# A nanobody against the thioesterase YigI

The target was the bacterial medium/long-chain acyl-CoA thioesterase YigI: MQPMTKDELIATITQYFNEHIPFNKLVGIQVVEVNKDEVTLQCKMKPELIGNTLQKILHGGVTATMLDVAGGLVALIHTIDRITDADPKEIQRKLRKIGTIDMRVDYLRGGRGEVFTAKAEVIRHGQKIAVTRMHLVNDRNQDIAVGTATYIVG

The starting binder was a nanobody, numbered sequentially along its chain: EVQLLESGGGEVQPGGSLRLSCAASGFTFSDSAMSWYRQAPGKQREWVSYILVNGLALYAESVKGRFTISRDNAKNTLYLQMSSLRAEDTAVYYCAKVLDVLEQFIFLQPHPVWGQGTLVTVKP

Structure prediction before any mutation:
Amino acid sequence: MQPMTKDELIATITQYFNEHIPFNKLVGIQVVEVNKDEVTLQCKMKPELIGNTLQKILHGGVTATMLDVAGGLVALIHTIDRITDADPKEIQRKLRKIGTIDMRVDYLRGGRGEVFTAKAEVIRHGQKIAVTRMHLVNDRNQDIAVGTATYIVG
Amino acid sequence: EVQLLESGGGEVQPGGSLRLSCAASGFTFSDSAMSWYRQAPGKQREWVSYILVNGLALYAESVKGRFTISRDNAKNTLYLQMSSLRAEDTAVYYCAKVLDVLEQFIFLQPHPVWGQGTLVTVKP
């Protein structure tokens, strides 16, 4: 059978992140927009995501998860977009190696709201390492957190 | 058993529109991503569009802005609205269920389960 195009690969990876990663399903993460330069995720508030029970705000770990998923996805998509030789074995090798090296999160505001939106973009993409920047906002467009992350991509 | 039945194909003039339908059965439609593929005469089958479980639609660059994928989960039906049709859109169009066998390996994308197809001919 024929190899997938870059467009199909990006769509397939998006479907995987949206529908088949168990922790993303547990949290309720949805991919709502994808392009080569930016991804957008959303998550609705629910009682299981509350960290501070007195203030009923989003758990800081959920905030970090939203940023990490967004950063990882945009790094993966950007990696696929850069492939010039569509050797299926090389593509599979790169996809198997992707992983978070580190992430730094600045928590700016308590996570209040009904819907939280994470956006991520690639700052730099080397042969083996991608650096991403991420933002999380609530449904009033107030900044909840910002982050920078580093991913193995090669 | 998964069954997919495409309909709505036909002949159209350049610039025309068609709406394809796909009746699905044998699985929980609302839990599955769905897709359209097409195969032009003498060419390999190519991906056209996905619609994800949450409704996010993704398109091949060649059809972006002209085609709209949609689903009606209550009727177990997938749609492809095609507009601004061109001669190069002439193909047999296939509805497909995206398999979830890639939970461990995103790169293992077997060919989808798909139907018999419906022919779209855009006159020269």
């Amino acid at each position: 059978m024929q190899p997938m195009t870059k467009d199909e690969l990006i769509a397939t990876i998006t479907q995987y992140f949206n529908e088949h990663i168990p922790f993303n399903k547990l949290v309720g993460i949805q991919v709502v927009e994808v392009n080569k330069d930016e991804v957008t995720l959303q998550c609705k508030m629910k009682p299981e995501l509350i960290g501070n029970t007195l203030q009923k705000i989003l758990h800081g770990g959920v905030t970090a998860t939203m940023l990490d998923v967004a950063g990882g996805l945009v790094a993966l998509i950007h990696t696929i977009d850069r492939i010039t030789d569509a050797d299926p074995k090389e593509i599979q090798r790169k996809l198997r190696k992707i992983g978070t090296i580190d992430m730094r999160v600045d928590y700016l505001r308590g996570g209040r709201g009904e819907v939280f939106t994470a956006k991520a973009e690639v700052i730099r993409h080397g042969q083996k390492i991608a650096v991403t920047r991420m933002h999380l906002v609530n449904d009033r467009n107030q900044d909840i957190a910002v982050g920078t992350a580093t991913y193995i991509v090669g | 058993e998964v069954q997919l039945l495409e309909s709505g194909g036909g002949e159209v003039q350049p610039g025309g529109s068609l709406r394809l339908s796909c009746a699905a059965s044998g699985f929980t439609f609302s839990d599955s991503a769905m897709s359209w593929y097409r195969q032009a005469p003498g060419k390999q089958r190519e991906w056209v569009s996905y619609i994800l479980v949450n409704g996010l639609a993704l398109y091949a660059e060649s059809v972006k802005g002209r085609f709209t994928i949609s689903r009606d989960n209550a009727k177990n039906t997938l749609y492809l609205q095609m507009s601004s049709l061109r001669a190069e859109d002439t193909a047999v169009y296939y509805c497909a269920k995206v398999l979830d066998v890639l939970e461990q390996f995103i790169f293992l994308q077997p060919h989808p389960v798909w139907g018999q197809g419906t022919l779209v001919t855009v006159k020269p």

All structures and effects described here came from computation, not from experiment.

## CDR2 against the target's helix and strand

The first mutant carried p.Val53Glu in CDR2, and the model indicated severely impaired binding. Val53 had rested against target Glu19 and hydrogen-bonded to it through the backbone. Glutamate kept both interactions but brought its negative charge close to that of Glu19. Repulsion probably outweighed the new packing that appeared in CDR3, and the starting design remained the parent, the design on which the next mutant was built.

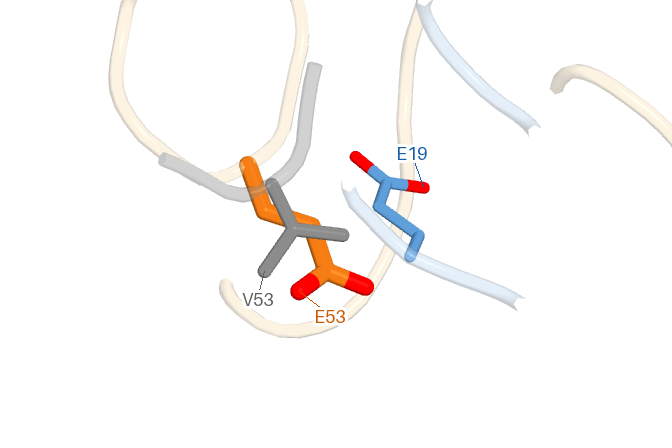
The p.Val53Glu change beside target Glu19, with the old side chain in gray, the new one in orange and the target in blue. Each close-up shows one of several predicted models, with close polar atoms joined by dashes; the text follows the consensus of the predictions, so the two can differ.

With p.Leu56Ala, also in CDR2, recognition of the target was predicted to deteriorate sharply. Leu56 had lain against Val31 and Val32 on a target strand, a hydrophobic patch that alanine's methyl group was probably too short to cover. The mutant could not be placed reliably on the target, and leucine stayed.

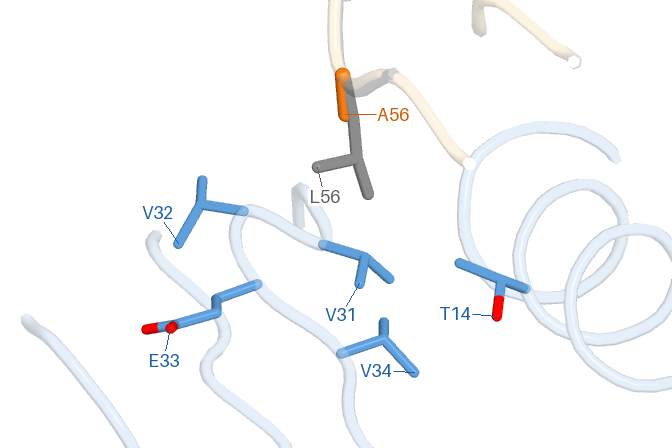
The p.Leu56Ala mutant laid onto the parent's pose, near target Thr14, Val31, Val32, Glu33 and Val34.

The predicted affinity conferred by p.Leu58Asn trailed far behind the parent's. This CDR2 leucine had covered Ala11 and Thr14 on a target helix. No dependable arrangement emerged for the mutant, but a polar amide would plausibly be a poor partner for the methyl groups of those residues. The change was dropped.

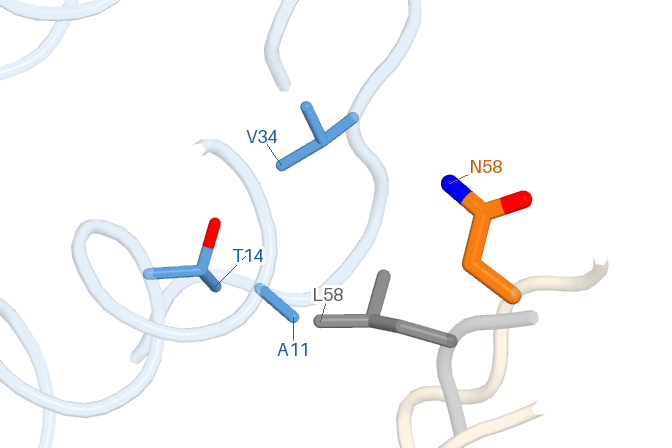
The p.Leu58Asn change with target Ala11, Thr14 and Val34.

## CDR3 at the target's N-terminus

When p.Gln109Arg was introduced in CDR3, the modelled complex was tighter. Glutamine had leaned on target Met4 and Thr12. Arginine instead lay against Gln2, hydrogen-bonded to it and formed a salt bridge with Glu8, so its reach and positive charge may have helped in this setting. Elsewhere, binder Leu108 met target Met1, while binder Ala33 left target Gln15. This mutant became the parent.

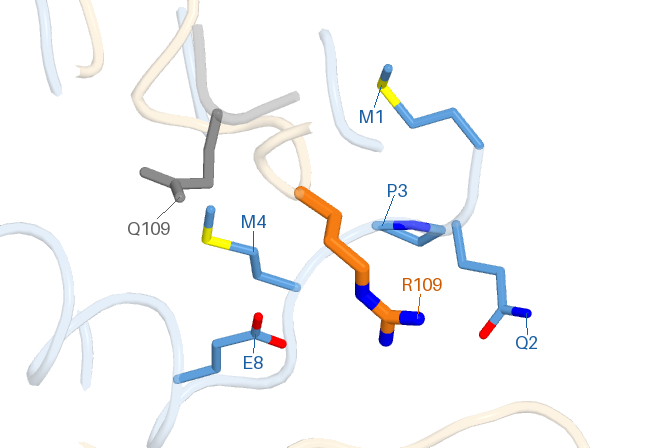
The p.Gln109Arg change with target Met1, Gln2, Pro3, Met4 and Glu8, the old binder laid onto the new pose.

## CDR2 and CDR3 across the target's helices

Upon p.Asn54Ile in CDR2 together with p.Phe107Val in CDR3, the complex was predicted to form far less readily. Asn54 had hydrogen-bonded to target Asn18, Gln30 and the backbone of Val31, whereas isoleucine merely rested on Gln30. Val107 kept phenylalanine's contact with target Gln92, reached Leu9 and Pro88, and made a backbone-to-backbone hydrogen bond with Met4. The polar bonds lost at position 54 were a plausible cause, though the two changes could not be judged separately. Neither was kept.

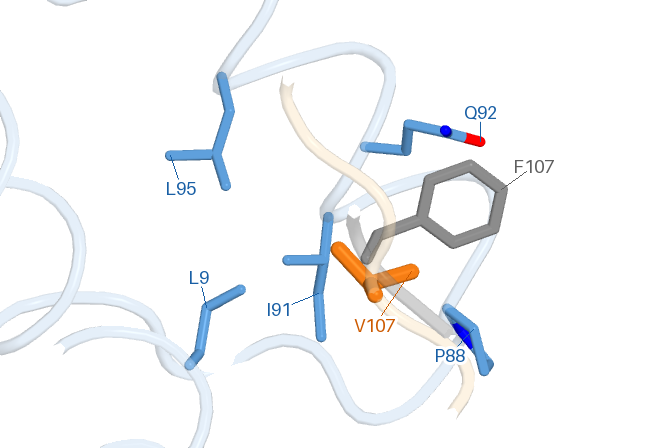
The p.Phe107Val change with target Leu9, Pro88, Ile91, Gln92 and Leu95.

As a result of p.Leu52Asp in CDR2, much of the predicted affinity was lost. Leu52 had sat against target Thr14, Gln15 and Asn18, and the mutant gave no trustworthy pose. Even polar residues offer carbon surfaces for packing, and burying a charge against them probably cost more in lost hydration than it repaid. The parent was retained.

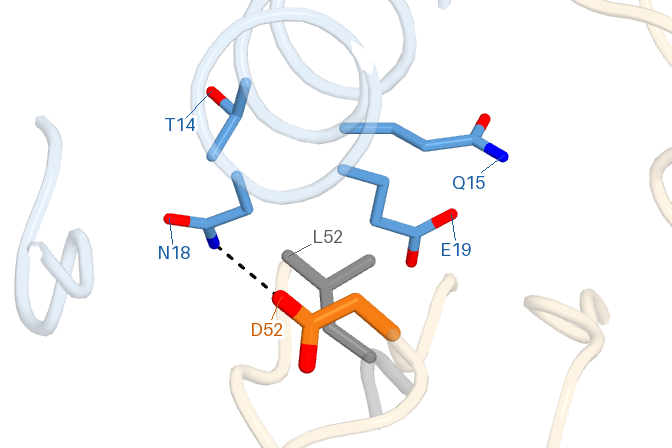
The p.Leu52Asp change with target Thr14, Gln15, Asn18 and Glu19.

For p.Gln104Arg in CDR3, the model indicated essentially unaltered binding. Glutamine had only grazed target Gln92, and arginine found no lasting partner, suggesting that this position contributed little. Binder Ile106 and Phe107 lost their respective contacts with target Ile13 and Gln92 at no evident net cost. The change was not carried forward.

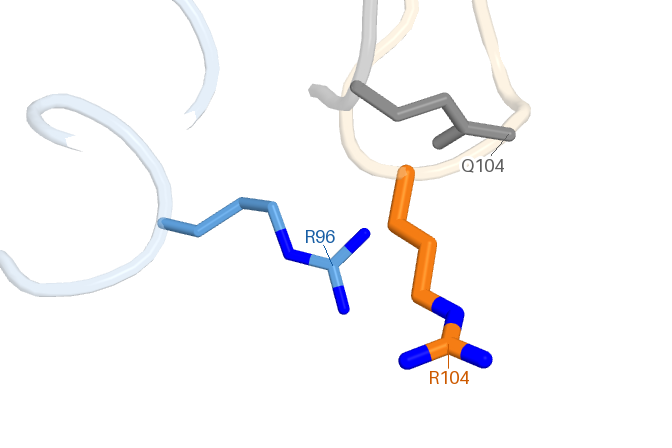
The p.Gln104Arg change near target Arg96, the old binder laid onto the new pose.

With p.Leu58Phe in CDR2 and p.Phe107Arg in CDR3, recognition was predicted to improve. Phe58 still covered target Ala11 and Thr14 but also reached Ile10 and Val34, while Arg107 only brushed Gln92, on which phenylalanine had rested. Binder Tyr50 moved its hydrogen bond from target Thr12 to Gln15, which also gained packing from binder Ala33 and Val101, and Asn54 lost its bond to target Asn18. Fuller coverage of a hydrophobic patch by the ring was an attractive explanation, but neither change was tested alone. Both entered the new parent.

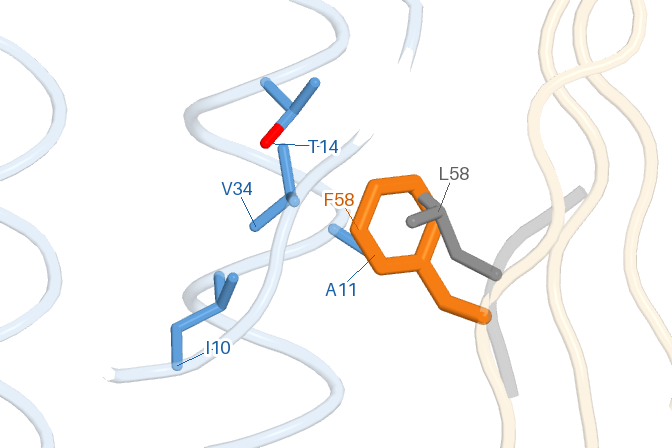
The p.Leu58Phe change with target Ile10, Ala11, Thr14 and Val34.

The computed affinity with p.Leu52Lys fell far below that of this parent. Lysine gave up leucine's contacts with target Thr14 and Gln15 to lie against Asn18 and hydrogen-bond to it. The nanobody shifted, and its framework lost the Tyr37 hydrogen bond to target Glu8 and the Trp47 contact with target Asp7. Since both charges had now fared badly, position 52 appeared to need a nonpolar side chain. Leucine stayed.

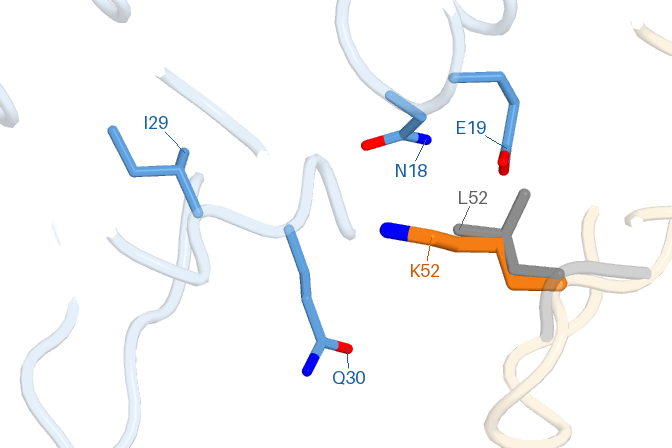
The p.Leu52Lys change with target Asn18, Glu19, Ile29 and Gln30, the old binder laid onto the new pose.

When p.Leu52Lys and p.Asn54Gln were introduced together, the modelled complex was much weaker. They altered both the leucine on target Thr14 and Gln15 and the asparagine bonded to Gln30 and Val31, and no reliable pose resulted. Lysine alone had already been very damaging, so this showed only that glutamine did not rescue it. Both changes were discarded.

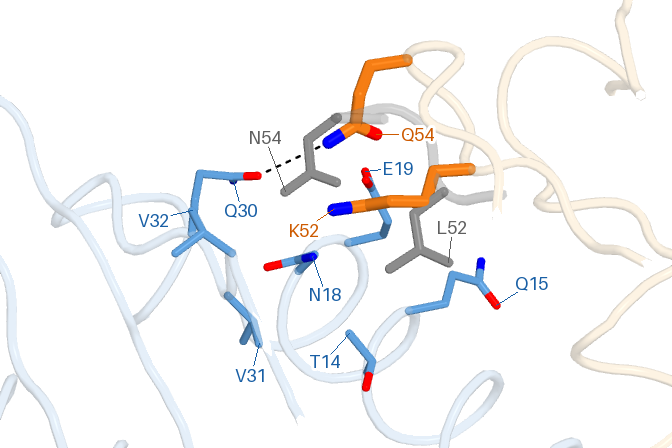
The p.Leu52Lys and p.Asn54Gln changes with target Thr14, Gln15, Asn18, Glu19, Gln30, Val31 and Val32.

## CDR3 along the N-terminal loop and helix

Upon the reversion p.Arg109Gln, the complex was predicted to form about as readily as before. In this parent, Arg109 hydrogen-bonded to the backbone of target Met1 and lay against Pro3, while glutamine only skimmed Met1 and Met4. Arginine's earlier salt bridge with Glu8 was already absent, which might explain why it now mattered so little: a residue's value can depend on the rest of the design. The parent kept Arg109.

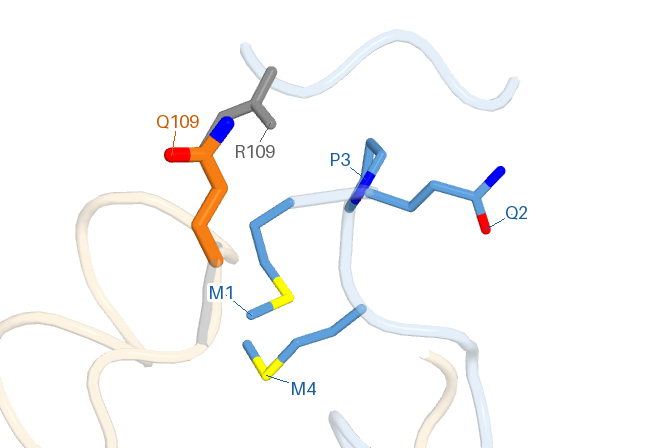
The p.Arg109Gln change with target Met1, Gln2, Pro3 and Met4.

As a result of p.Val98Tyr and p.Val101His in CDR3, predicted affinity was neither clearly gained nor lost. Position 98 traded a glancing contact with target Gln15 for one with Glu8. His101 kept valine's packing against Gln15 and His20, left Thr12 and hydrogen-bonded to Gln15. Meanwhile, binder Tyr50 lost its own bond to Gln15, and Arg109 released target Met1 and Pro3. Gains and losses may have cancelled, and neither change was kept.

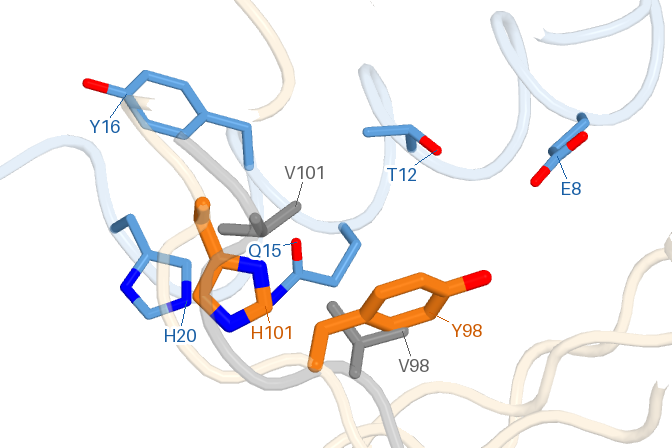
The p.Val101His and p.Val98Tyr changes with target Glu8, Thr12, Gln15, Tyr16 and His20.

For p.Val101Ile, the model indicated binding much like the parent's. Isoleucine stayed against target Gln15 and His20 but left Thr12, which binder Gln104 took up. The extra carbon seemed to redistribute the packing without improving it, so valine remained.

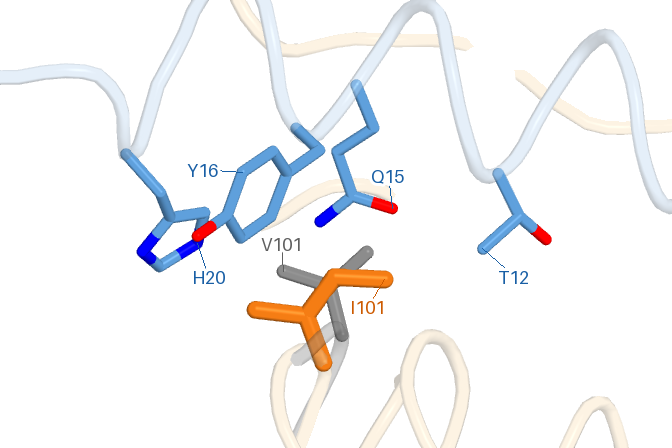
The p.Val101Ile change with target Thr12, Gln15, Tyr16 and His20.

## CDR2 at the strand and CDR3 on the helix

With p.Asn54Asp, recognition was predicted to deteriorate. Asparagine's hydrogen bonds to target Gln30 and the Val31 backbone gave way to faint contacts with those residues and Asn18, and neighbouring Val53 lost its hold on target Glu19. Aspartate has nearly the same shape, but its charged side chain cannot donate a hydrogen bond, which pointed to a role for the neutral amide. The change was rejected.

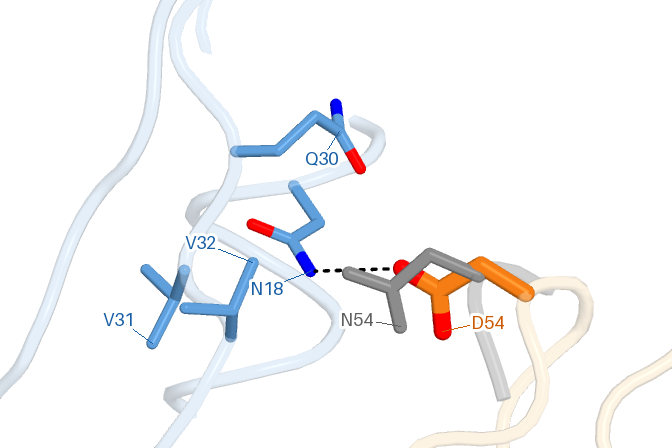
The p.Asn54Asp change with target Asn18, Gln30, Val31 and Val32.

The predicted affinity conferred by p.Phe105Leu in CDR3 exceeded the parent's. Phenylalanine had touched target Ile13 and Leu95. Leucine kept Ile13, gave up Leu95 and settled against Thr12 and Tyr16, on adjacent turns of the helix. The smaller, branched side chain probably fitted that surface better than the flat ring, and the change was kept.

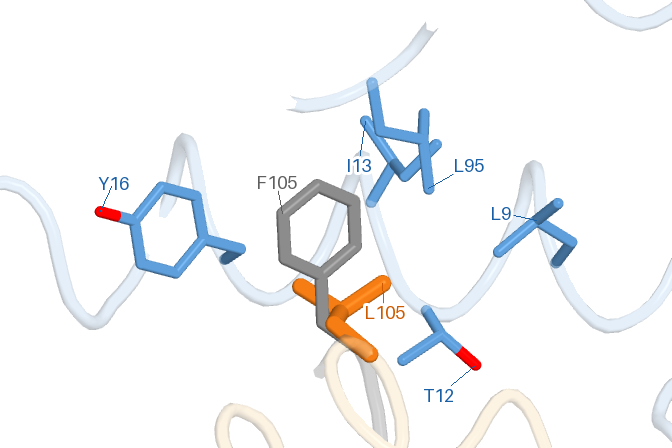
The p.Phe105Leu change with target Leu9, Thr12, Ile13, Tyr16 and Leu95.

## The whole interface

The best design combined p.Leu58Phe, p.Phe105Leu, p.Phe107Arg and p.Gln109Arg. Its interface was modelled with confidence, and it was predicted to bind far better than the starting nanobody.

Its sequence was: EVQLLESGGGEVQPGGSLRLSCAASGFTFSDSAMSWYRQAPGKQREWVSYILVNGLAFYAESVKGRFTISRDNAKNTLYLQMSSLRAEDTAVYYCAKVLDVLEQLIRLRPHPVWGQGTLVTVKP

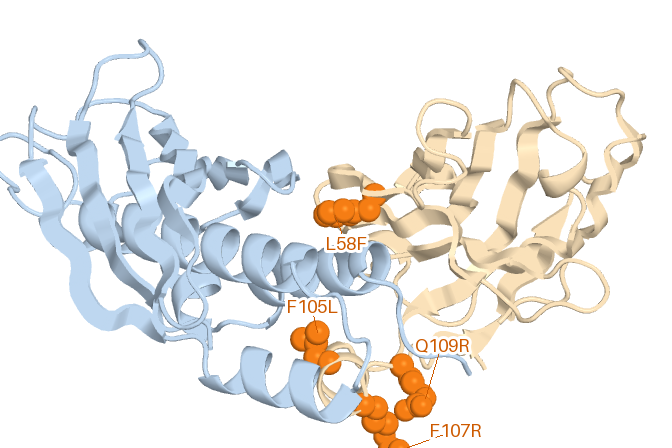
The whole final complex, with the target in pale blue, the binder in pale orange and side chains that differ from the start as orange spheres.

The predictions favored a binder whose CDR2 spanned the target's N-terminal helix and nearby strand with sizeable hydrophobic side chains. Leu52 covered target Thr14 and Gln15, Leu56 covered Val31 and Val32, and position 58 covered Ala11 and Thr14. Phenylalanine there also reached Val34, though its benefit was seen only alongside Arg107. Between the leucines, the preferred residues were an uncharged Val53 beside target Glu19 and Asn54, whose amide bonded to the strand.

In CDR3, the predictions favored leucine over phenylalanine at 105, against target Thr12, Ile13 and Tyr16. Arginine at 109 helped in a design where it reached target Glu8, while positions 98, 101 and 104 tolerated the changes tried. Binder Tyr37, Trp47, Tyr50 and Leu108 also lined the interface but were never varied. The changes to avoid, by these predictions, lay in CDR2: a charge of either sign at 52, an acidic residue at 53 or 54, a very short side chain at 56 and a small polar one at 58.